# Editing a nanobody against a PilZ domain protein

The target is a PilZ domain-containing protein from Psychromonas, and the sequence used here may be just one domain of it.

Target sequence: MLITHDERRVFQRMEVKANVKIIKGEMEISGLCNDLSSTGMSLQVMEPVLRAGDNIKVILDTQNSRFVPLDVEANVLRVKEEAGRFIAAIEFTNFN

The binder is a nanobody of 123 residues.

Starting design: QVQLQESGGGLVQAGGSLRLSCAASGRTFNILEIGWFRQAPGKEREFVTAILAYVGLTNYADSVKGRFTISRDNAKNTAYLQMNSLKPEDTAVYYCAGEARTGGNAGDVVYYWGQGTQVTVSS

The two are predicted to dock like this:
Amino acid sequence: MLITHDERRVFQRMEVKANVKIIKGEMEISGLCNDLSSTGMSLQVMEPVLRAGDNIKVILDTQNSRFVPLDVEANVLRVKEEAGRFIAAIEFTNFN
Amino acid sequence: QVQLQESGGGLVQAGGSLRLSCAASGRTFNILEIGWFRQAPGKEREFVTAILAYVGLTNYADSVKGRFTISRDNAKNTAYLQMNSLKPEDTAVYYCAGEARTGGNAGDVVYYWGQGTQVTVSS
């Protein structure tokens, strides 16, 4: 039996191609979820609007009423520019 | 602070079906993900499938895709593994695993394991 802290995953990240809504202050940003786990997400946005240290809200709704949408507050851990896109790694801090 | 209890294992003929349950009890409101692993004699424990608490996202090991289906009843804090078209190679002890935060939204992620349930598929 394994018991691990946050840095050692028992479950793999799930690869996803799903649209998300990102809220930073008054700004509402459209993005794409690349992958998802219980504790974090990799996001793609098309503009340089996210910075490491930002606190944001992220909503992913599959439109399936049998499941609760993902509605979380998160901290942006890092942002990398890649081929004109911006890839943010985020850590969930509060589930709504 | 979470206990996981598997049930539903047994002996089944090849081509048959079996449904496993994993009931969670204790401080279950922080469960983020539930899944199944299996271990055959003399082999390493391997991932079978998992389901997130939110959005219902799932993943499956390649060896079980199309035959196994994971589902979750949030009201009962129970995950189910429907196993169809069973093969002798599916014979193993099946373990339920859960991932939860220890103290609400700010807690560390910890993992819980059940005791396992034997599935035996005869040819």
């Amino acid at each position: 039996m394994l018991i691990t802290h946050d840095e050692r995953r028992v479950f793999q990240r799930m690869e996803v191609k799903a649209n998300v809504k990102i809220i930073k202050g008054e700004m509402e940003i459209s993005g794409l979820c690349n992958d998802l786990s219980s504790t974090g997400m990799s996001l793609q946005v098309m503009e340089p609007v996210l910075r490491a240290g930002d606190n944001i809200k992220v909503i992913l709704d599959t439109q399936n009423s049998r499941f609760v949408p993902l509605d979380v507050e998160a901290n942006v851990l890092r942002v990398k520019e890649e081929a004109g896109r911006f890839i943010a790694a985020i850590e969930f801090t509060n589930f709504n | 602070q979470v206990q996981l209890q598997e049930s539903g294992g047994g002996l089944v003929q090849a081509g048959g079906s079996l449904r496993l349950s994993c009931a969670a009890s204790g401080r279950t409101f922080n469960i983020l993900e539930i899944g199944w692993f299996r271990q055959a004699p003399g082999k390493e424990r391997e991932f079978v499938t998992a389901i997130l608490a939110y959005v219902g996202l799932t993943n499956y090991a390649d060896s079980v895709k199309g035959r196994f289906t994971i589902s979750r009843d949030n009201a009962k804090n129970t995950a189910y593994l429907q196993m169809n078209s069973l093969k002798p190679e599916d014979t193993a002890v099946y373990y339920c695993a859960g991932e939860a935060r220890t103290g609400g939204n700010a807690g560390d992620v910890v993992y819980y394991w059940g005791q396992g349930t034997q599935v035996t598929v005869s040819s």

The site combines a loop near the target's N-terminus (Val10, Phe11, Met14), a stretch from Leu36 to Thr39, a largely hydrophobic patch between Leu60 and Leu70, and the C-terminal strand ending in Phe95. Numbering runs sequentially along each chain and follows no antibody scheme.

Every structure and every change in binding below is a computational prediction, unconfirmed by measurement. Each variant is built on the best design so far, called the reference, and compared with it.

1. Is D108R a good idea or a bad idea for binding? Neither, really: predicted binding holds steady. This CDR3 position makes no lasting contact with the target as either Asp or Arg, which probably explains why reversing its charge matters so little. The starting design remains the reference.

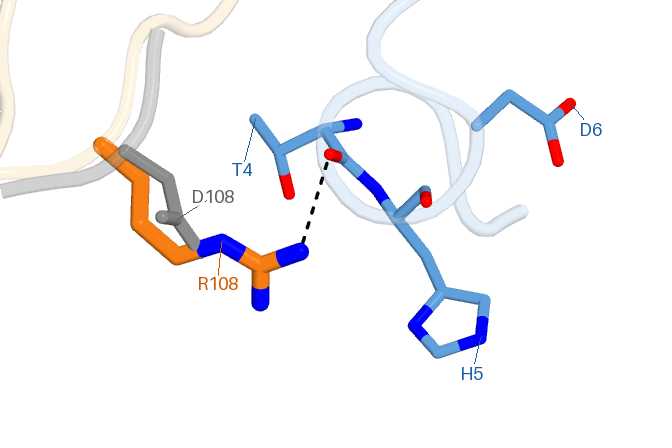
D108R near the target's Thr4, His5 and Asp6, with the old side chain in gray, the new one in orange and target residues in blue. Throughout, dashed lines are the polar contacts of just the one model drawn; the text counts only contacts that most of the models share.

2. What would you expect from L52F? Expect stronger binding, and this variant becomes the reference. In CDR2, Leu52 rests against the target's Met14, Leu36 and Ser38. Phe keeps those neighbors and reaches Leu70 too, while the binder's Glu33 picks up the target's Met14. The broad ring seems to fill this hydrophobic space more completely.

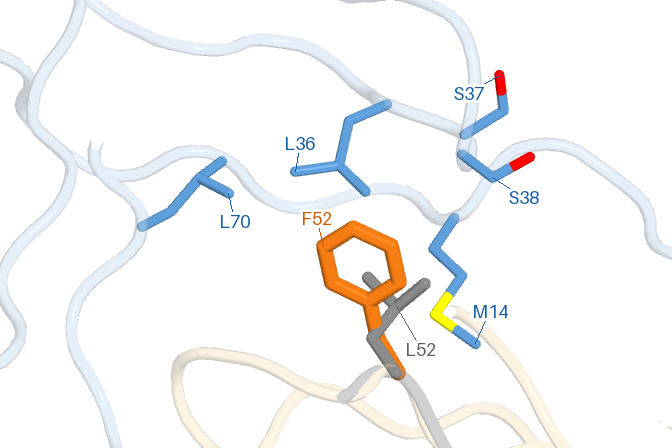
L52F with the target's Met14, Leu36, Ser37, Ser38 and Leu70.

3. L57I: keep or toss? Either would do, as modelled binding is about the same, so Leu stays. Ile preserves this CDR2 residue's contacts with the target's Val16 and Leu36 and adds Met14. The two isomers apparently cover this greasy surface equally well.

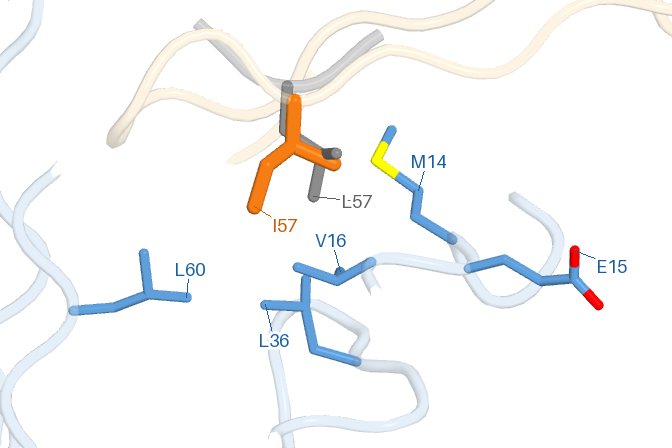
L57I with the target's Met14, Val16, Leu36 and Leu60.

4. Does L57F bring stronger binding than the reference? No, predicted binding roughly matches it, and Leu stays again. The ring extends beyond the target's Val16 and Leu36 to Leu60 and Thr62. Position 57 seems to accept several hydrophobic shapes without rewarding extra reach.

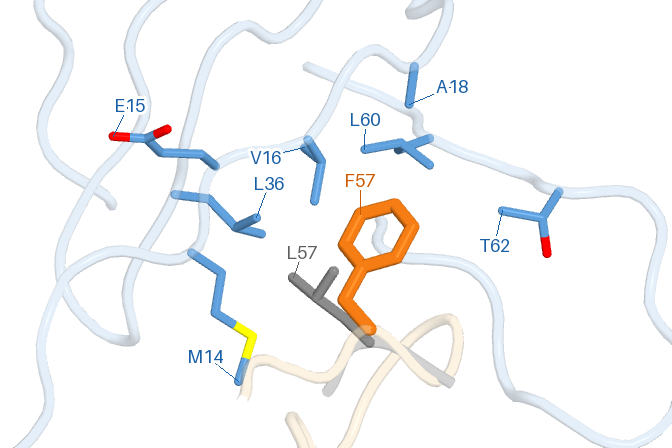
L57F with the target's Val16, Leu36, Leu60 and Thr62.

5. Does the Y54S variant bind more tightly or more loosely? More loosely, by prediction, so it is dropped. Tyr54 in CDR2 lies across the target's Val68, Pro69, Leu70 and Phe95, whereas Ser only grazes Phe67, Val68 and Leu70. The binder's Val55 gains a backbone hydrogen bond to the target's Thr62, but that apparently cannot replace the ring's broad nonpolar cover.

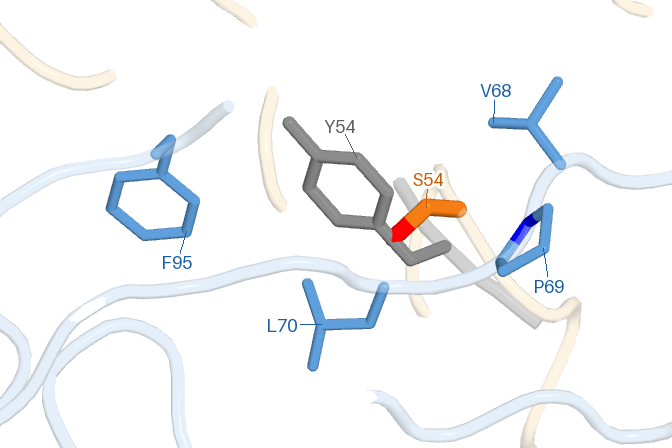
Y54S with the target's Val68, Pro69, Leu70 and Phe95.

6. A106N: good idea or bad? Neither, since computed binding hardly moves, and Ala stays. Both side chains merely brush the target's Thr93 from CDR3. The new amide could form hydrogen bonds, but it finds no steady partner on the target.

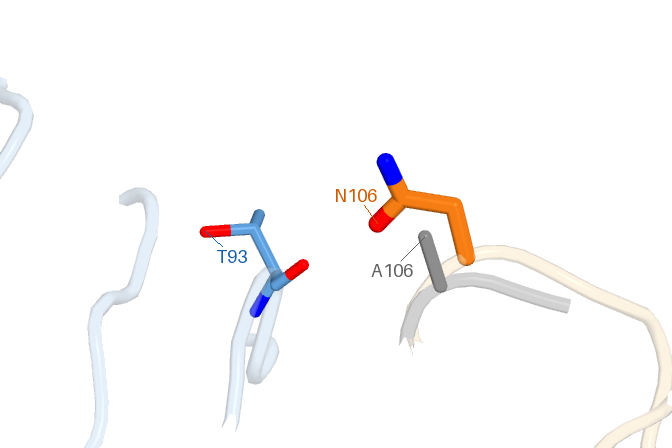
A106N beside the target's Thr93.

7. What should we expect if G56L is applied? Expect weaker binding, so the edit is left out. Gly56 in CDR2 only skims the target's Phe67, while Leu makes firm contact with it. That gain does not explain the result. One possibility is that the loop needs a backbone shape that glycine adopts more easily than other residues.

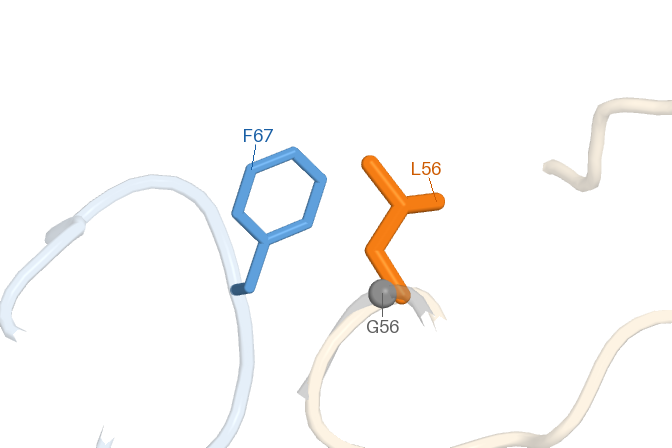
G56L beside the target's Phe67.

8. Keep or toss F52I? Toss, because predicted binding worsens. Ile holds on to the target's Met14 and Ser38 and adds Ser37, but gives up Leu36 and Leu70. The binder's Tyr54 also loses the target's Val68 and Pro69. A shorter side chain, branched close to the backbone, seems unable to span the space that Phe fills.

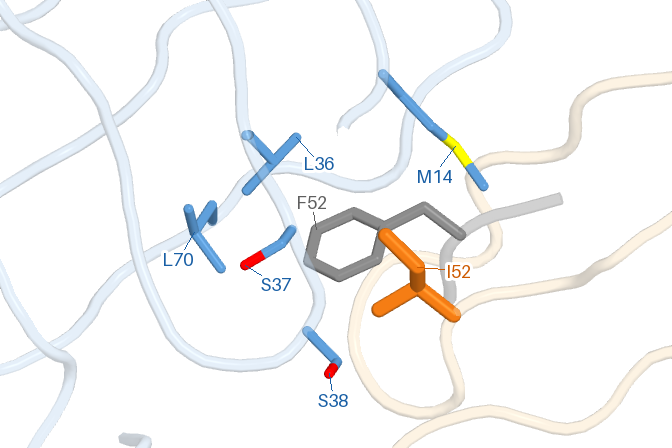
F52I with the target's Met14, Leu36, Ser37, Ser38 and Leu70.

9. Does Y54H/N59A strengthen binding? No, modelled binding weakens sharply, and neither edit is kept. Of the target residues that Tyr54 covers, the smaller, more polar His retains only Leu70. At CDR2 position 59, Ala almost loses the contact Asn makes with the target's Met14. The binder's Val55 also loses its backbone hydrogen bond to the target's Val68 and its contact with Pro69. The loss fits the Y54S result, though either edit could contribute.

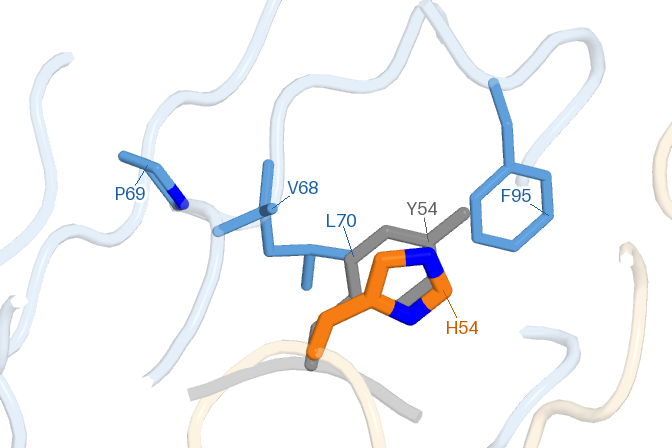
Y54H with the target's Val68, Pro69, Leu70 and Phe95.

10. Would G56S bind more tightly or more loosely than the reference? More loosely in the prediction, so Gly stays. Like Leu, Ser turns a glancing touch on the target's Phe67 into a real contact. When a small polar residue and a large nonpolar one both do worse, glycine's backbone freedom becomes the likelier explanation.

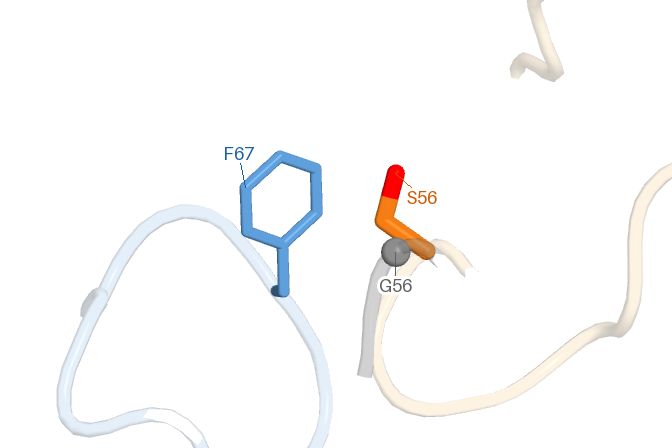
G56S beside the target's Phe67.

11. Is A97V a good idea for binding or a bad one? Neither: binding is expected to stay level, and the reference stands. At the base of CDR3, Val closes in on the target's Phe11, which Ala hardly reaches, and the framework's Phe47 joins it. Several binder residues already surround that ring, so more contact may add little.

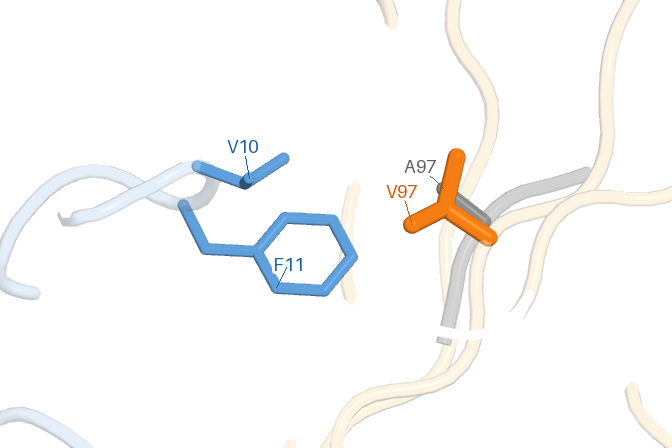
A97V with the target's Val10 and Phe11.

12. What would you expect of V55I? Expect roughly unchanged binding, with Val retained. Both residues sit against the target's Leu60, Thr62, Pro69 and Leu70, and both make a backbone-to-backbone hydrogen bond from CDR2 to Val68. The extra carbon finds no new partner.

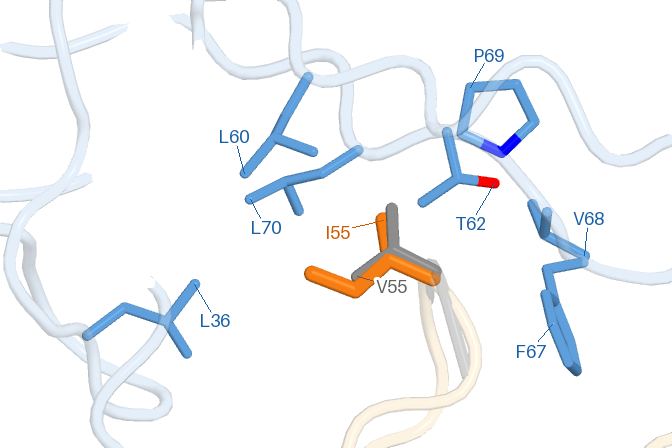
V55I with the target's Leu60, Thr62, Val68, Pro69 and Leu70.

13. E33A: keep it or toss it? Toss it, as predicted binding is far worse. Glu33 in CDR1 leans on the target's Phe11 and Met14, probably through the nonpolar stem of its side chain. With Ala, the complex cannot be modelled reliably, so there are no new contacts to read. The likely lesson is that this spot needs a side chain long enough to fill it.

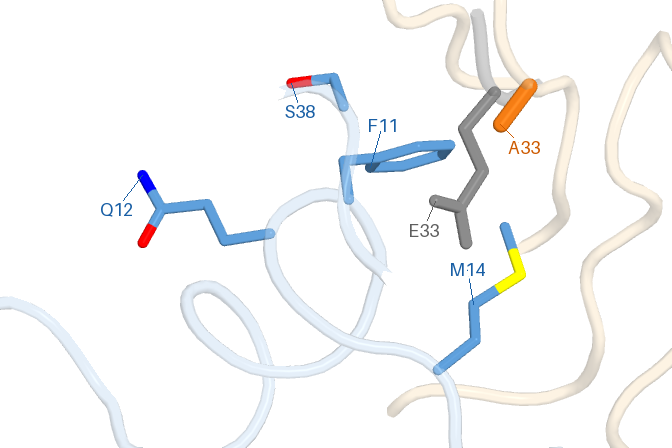
E33A with the target's Phe11, Gln12, Met14 and Ser38.

14. Does Y54T improve on the reference? No, computed binding weakens, and Tyr stays. Thr gives up the ring's packing against the target's Val68, Pro69, Leu70 and Phe95. It forms a backbone hydrogen bond to Val68, but the binder's Val55 loses its own, along with contacts to the target's Leu60 and Thr62. Again, a small polar residue seems a poor match for this patch.

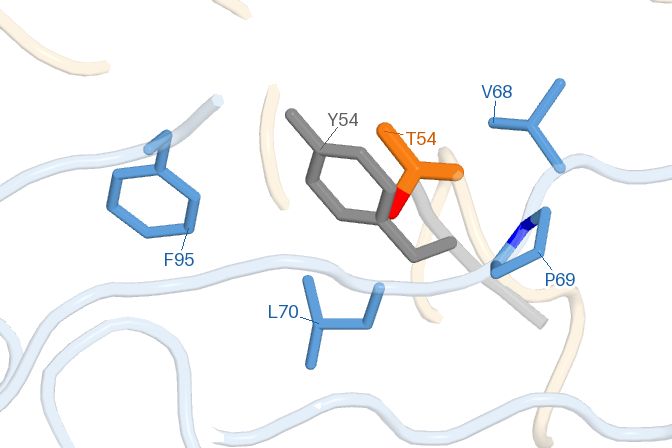
Y54T with the target's Val68, Pro69, Leu70 and Phe95.

15. Is binding tighter or looser with T58F? Looser, the prediction says, and the edit is discarded. Thr and Phe alike have only a faint brush with the target's Met14 from this CDR2 position. The contacts do not account for the decline.

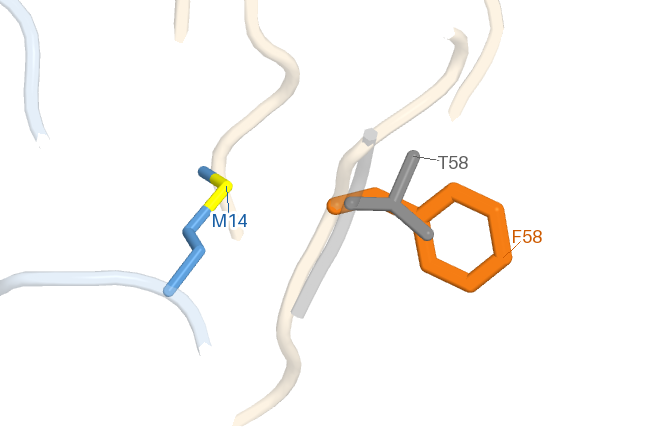
T58F beside the target's Met14.

16. How about E33M/I34V, good idea or bad? Good idea: predicted affinity rises, and the pair enters the reference. Met33 touches the target's Phe11 and Met14 as Glu does, while its CDR1 neighbor at 34 stays marginal to Phe11. Elsewhere, the binder's Ala97 meets Phe11, Ala106 meets the target's Glu91, and the backbone of Gly107 hydrogen-bonds to that same glutamate. Met plausibly helps by offering length without a charge between hydrophobic residues, but neither edit is tested alone.

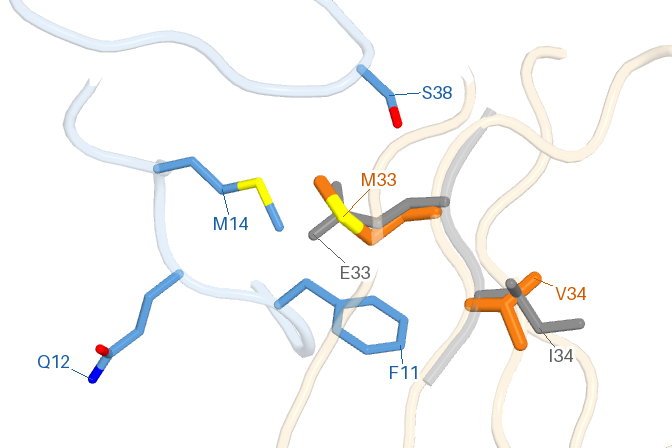
E33M/I34V with the target's Phe11, Gln12, Met14 and Ser38.

17. What would you expect from L57P/Y111W? Expect much weaker binding, so both edits are rejected. In the reference, Leu57 contacts the target's Met14, Val16 and Leu36, and Tyr111 in CDR3 lies against Val10 and hydrogen-bonds to its backbone. The variant yields no trustworthy bound structure. Proline may distort CDR2, or Trp may crowd the target's N-terminal loop, and the two possibilities cannot be separated.

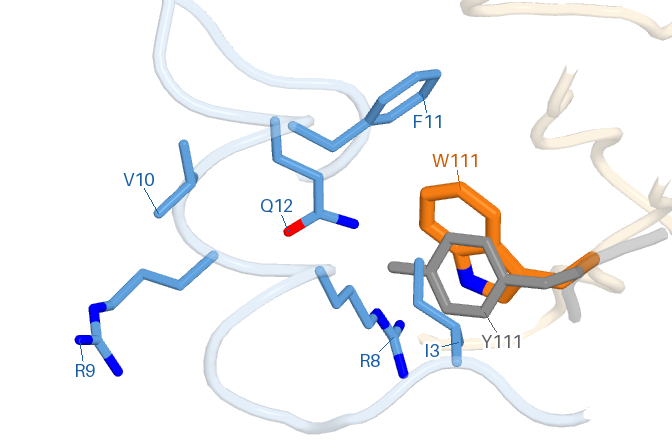
Y111W with the target's Arg8, Arg9, Val10 and Phe11.

18. F52L/G107F: keep or toss? Toss, since modelled binding falls steeply. Leu52 still meets the target's Met14 and Leu36, and adds Ser38. Phe107 reaches the target's Thr39, Phe92 and Phe95, but the backbone hydrogen bond from this CDR3 position to Glu91 disappears. The binder's Leu32, Leu57 and Ala97 lose the target's Phe95, Met14 and Phe11, respectively. Leu has already done worse than Phe at 52, so the cost of G107F alone is unknown.

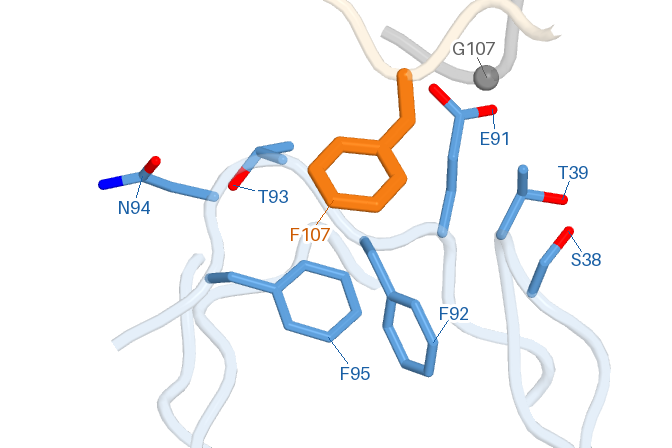
G107F with the target's Thr39, Glu91, Phe92 and Phe95.

19. Does Y111N bring stronger binding than the reference? Yes, stronger binding is predicted, and the edit is kept. Asn stays against the target's Val10 but hydrogen-bonds to the backbone of Arg8 instead. The binder's Glu99 now bonds to the Val10 backbone and contacts the target's Arg9. The binder's Phe47 gains the target's Phe11, though Ala106 loses Glu91. The compact amide may let CDR3 settle closer to the loop's backbone.

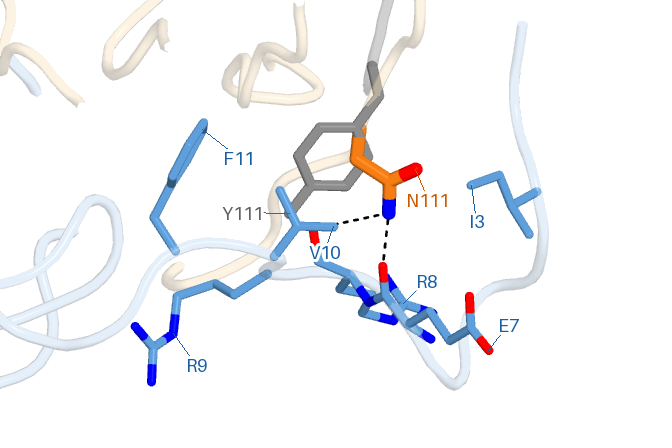
Y111N with the target's Arg8, Arg9, Val10 and Phe11.

The best design overall carries E33M/I34V/L52F/Y111N. It is predicted to bind far better than the starting design, and its interface is modelled with confidence.

Final design: QVQLQESGGGLVQAGGSLRLSCAASGRTFNILMVGWFRQAPGKEREFVTAIFAYVGLTNYADSVKGRFTISRDNAKNTAYLQMNSLKPEDTAVYYCAGEARTGGNAGDVVNYWGQGTQVTVSS

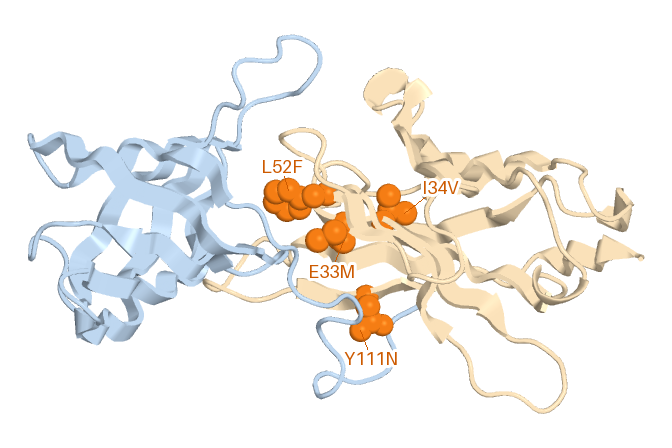
The final complex, with the target in pale blue, the binder in pale orange and side chains that differ from the start as orange spheres.

So what does this target want from a binder? The predictions favor a hydrophobic center supplied by CDR2. That means Phe52 against the target's Met14, Leu36 and Leu70, and Tyr54 across Val68, Pro69, Leu70 and Phe95. Beside them, binder position 55 takes Val or Ile, with its backbone bonded to the target's Val68. Position 57 takes Leu, Ile or Phe, and position 56 does best as Gly.

They also favor a long side chain at binder position 33, with Met, paired with Val34, the best option tried. It joins the binder's Phe37, Phe47, Ala50 and Ala97 around the target's Phe11. CDR3 supplies hydrogen bonds to the target's backbone, from Asn111 to Arg8, Glu99 to Val10 and Phe11, Arg101 to Thr93, and Gly107 to Phe92.

The predictions argue against shrinking binder positions 33, 52 or 54, adding a side chain at 56, or placing Phe at 58. Pro57, Trp111, Phe107 and Ala59 are suspect, though each appears only alongside another edit. Added contact alone is a poor guide here, since it brings no predicted gain at 57 or 97 and accompanies a loss at 56.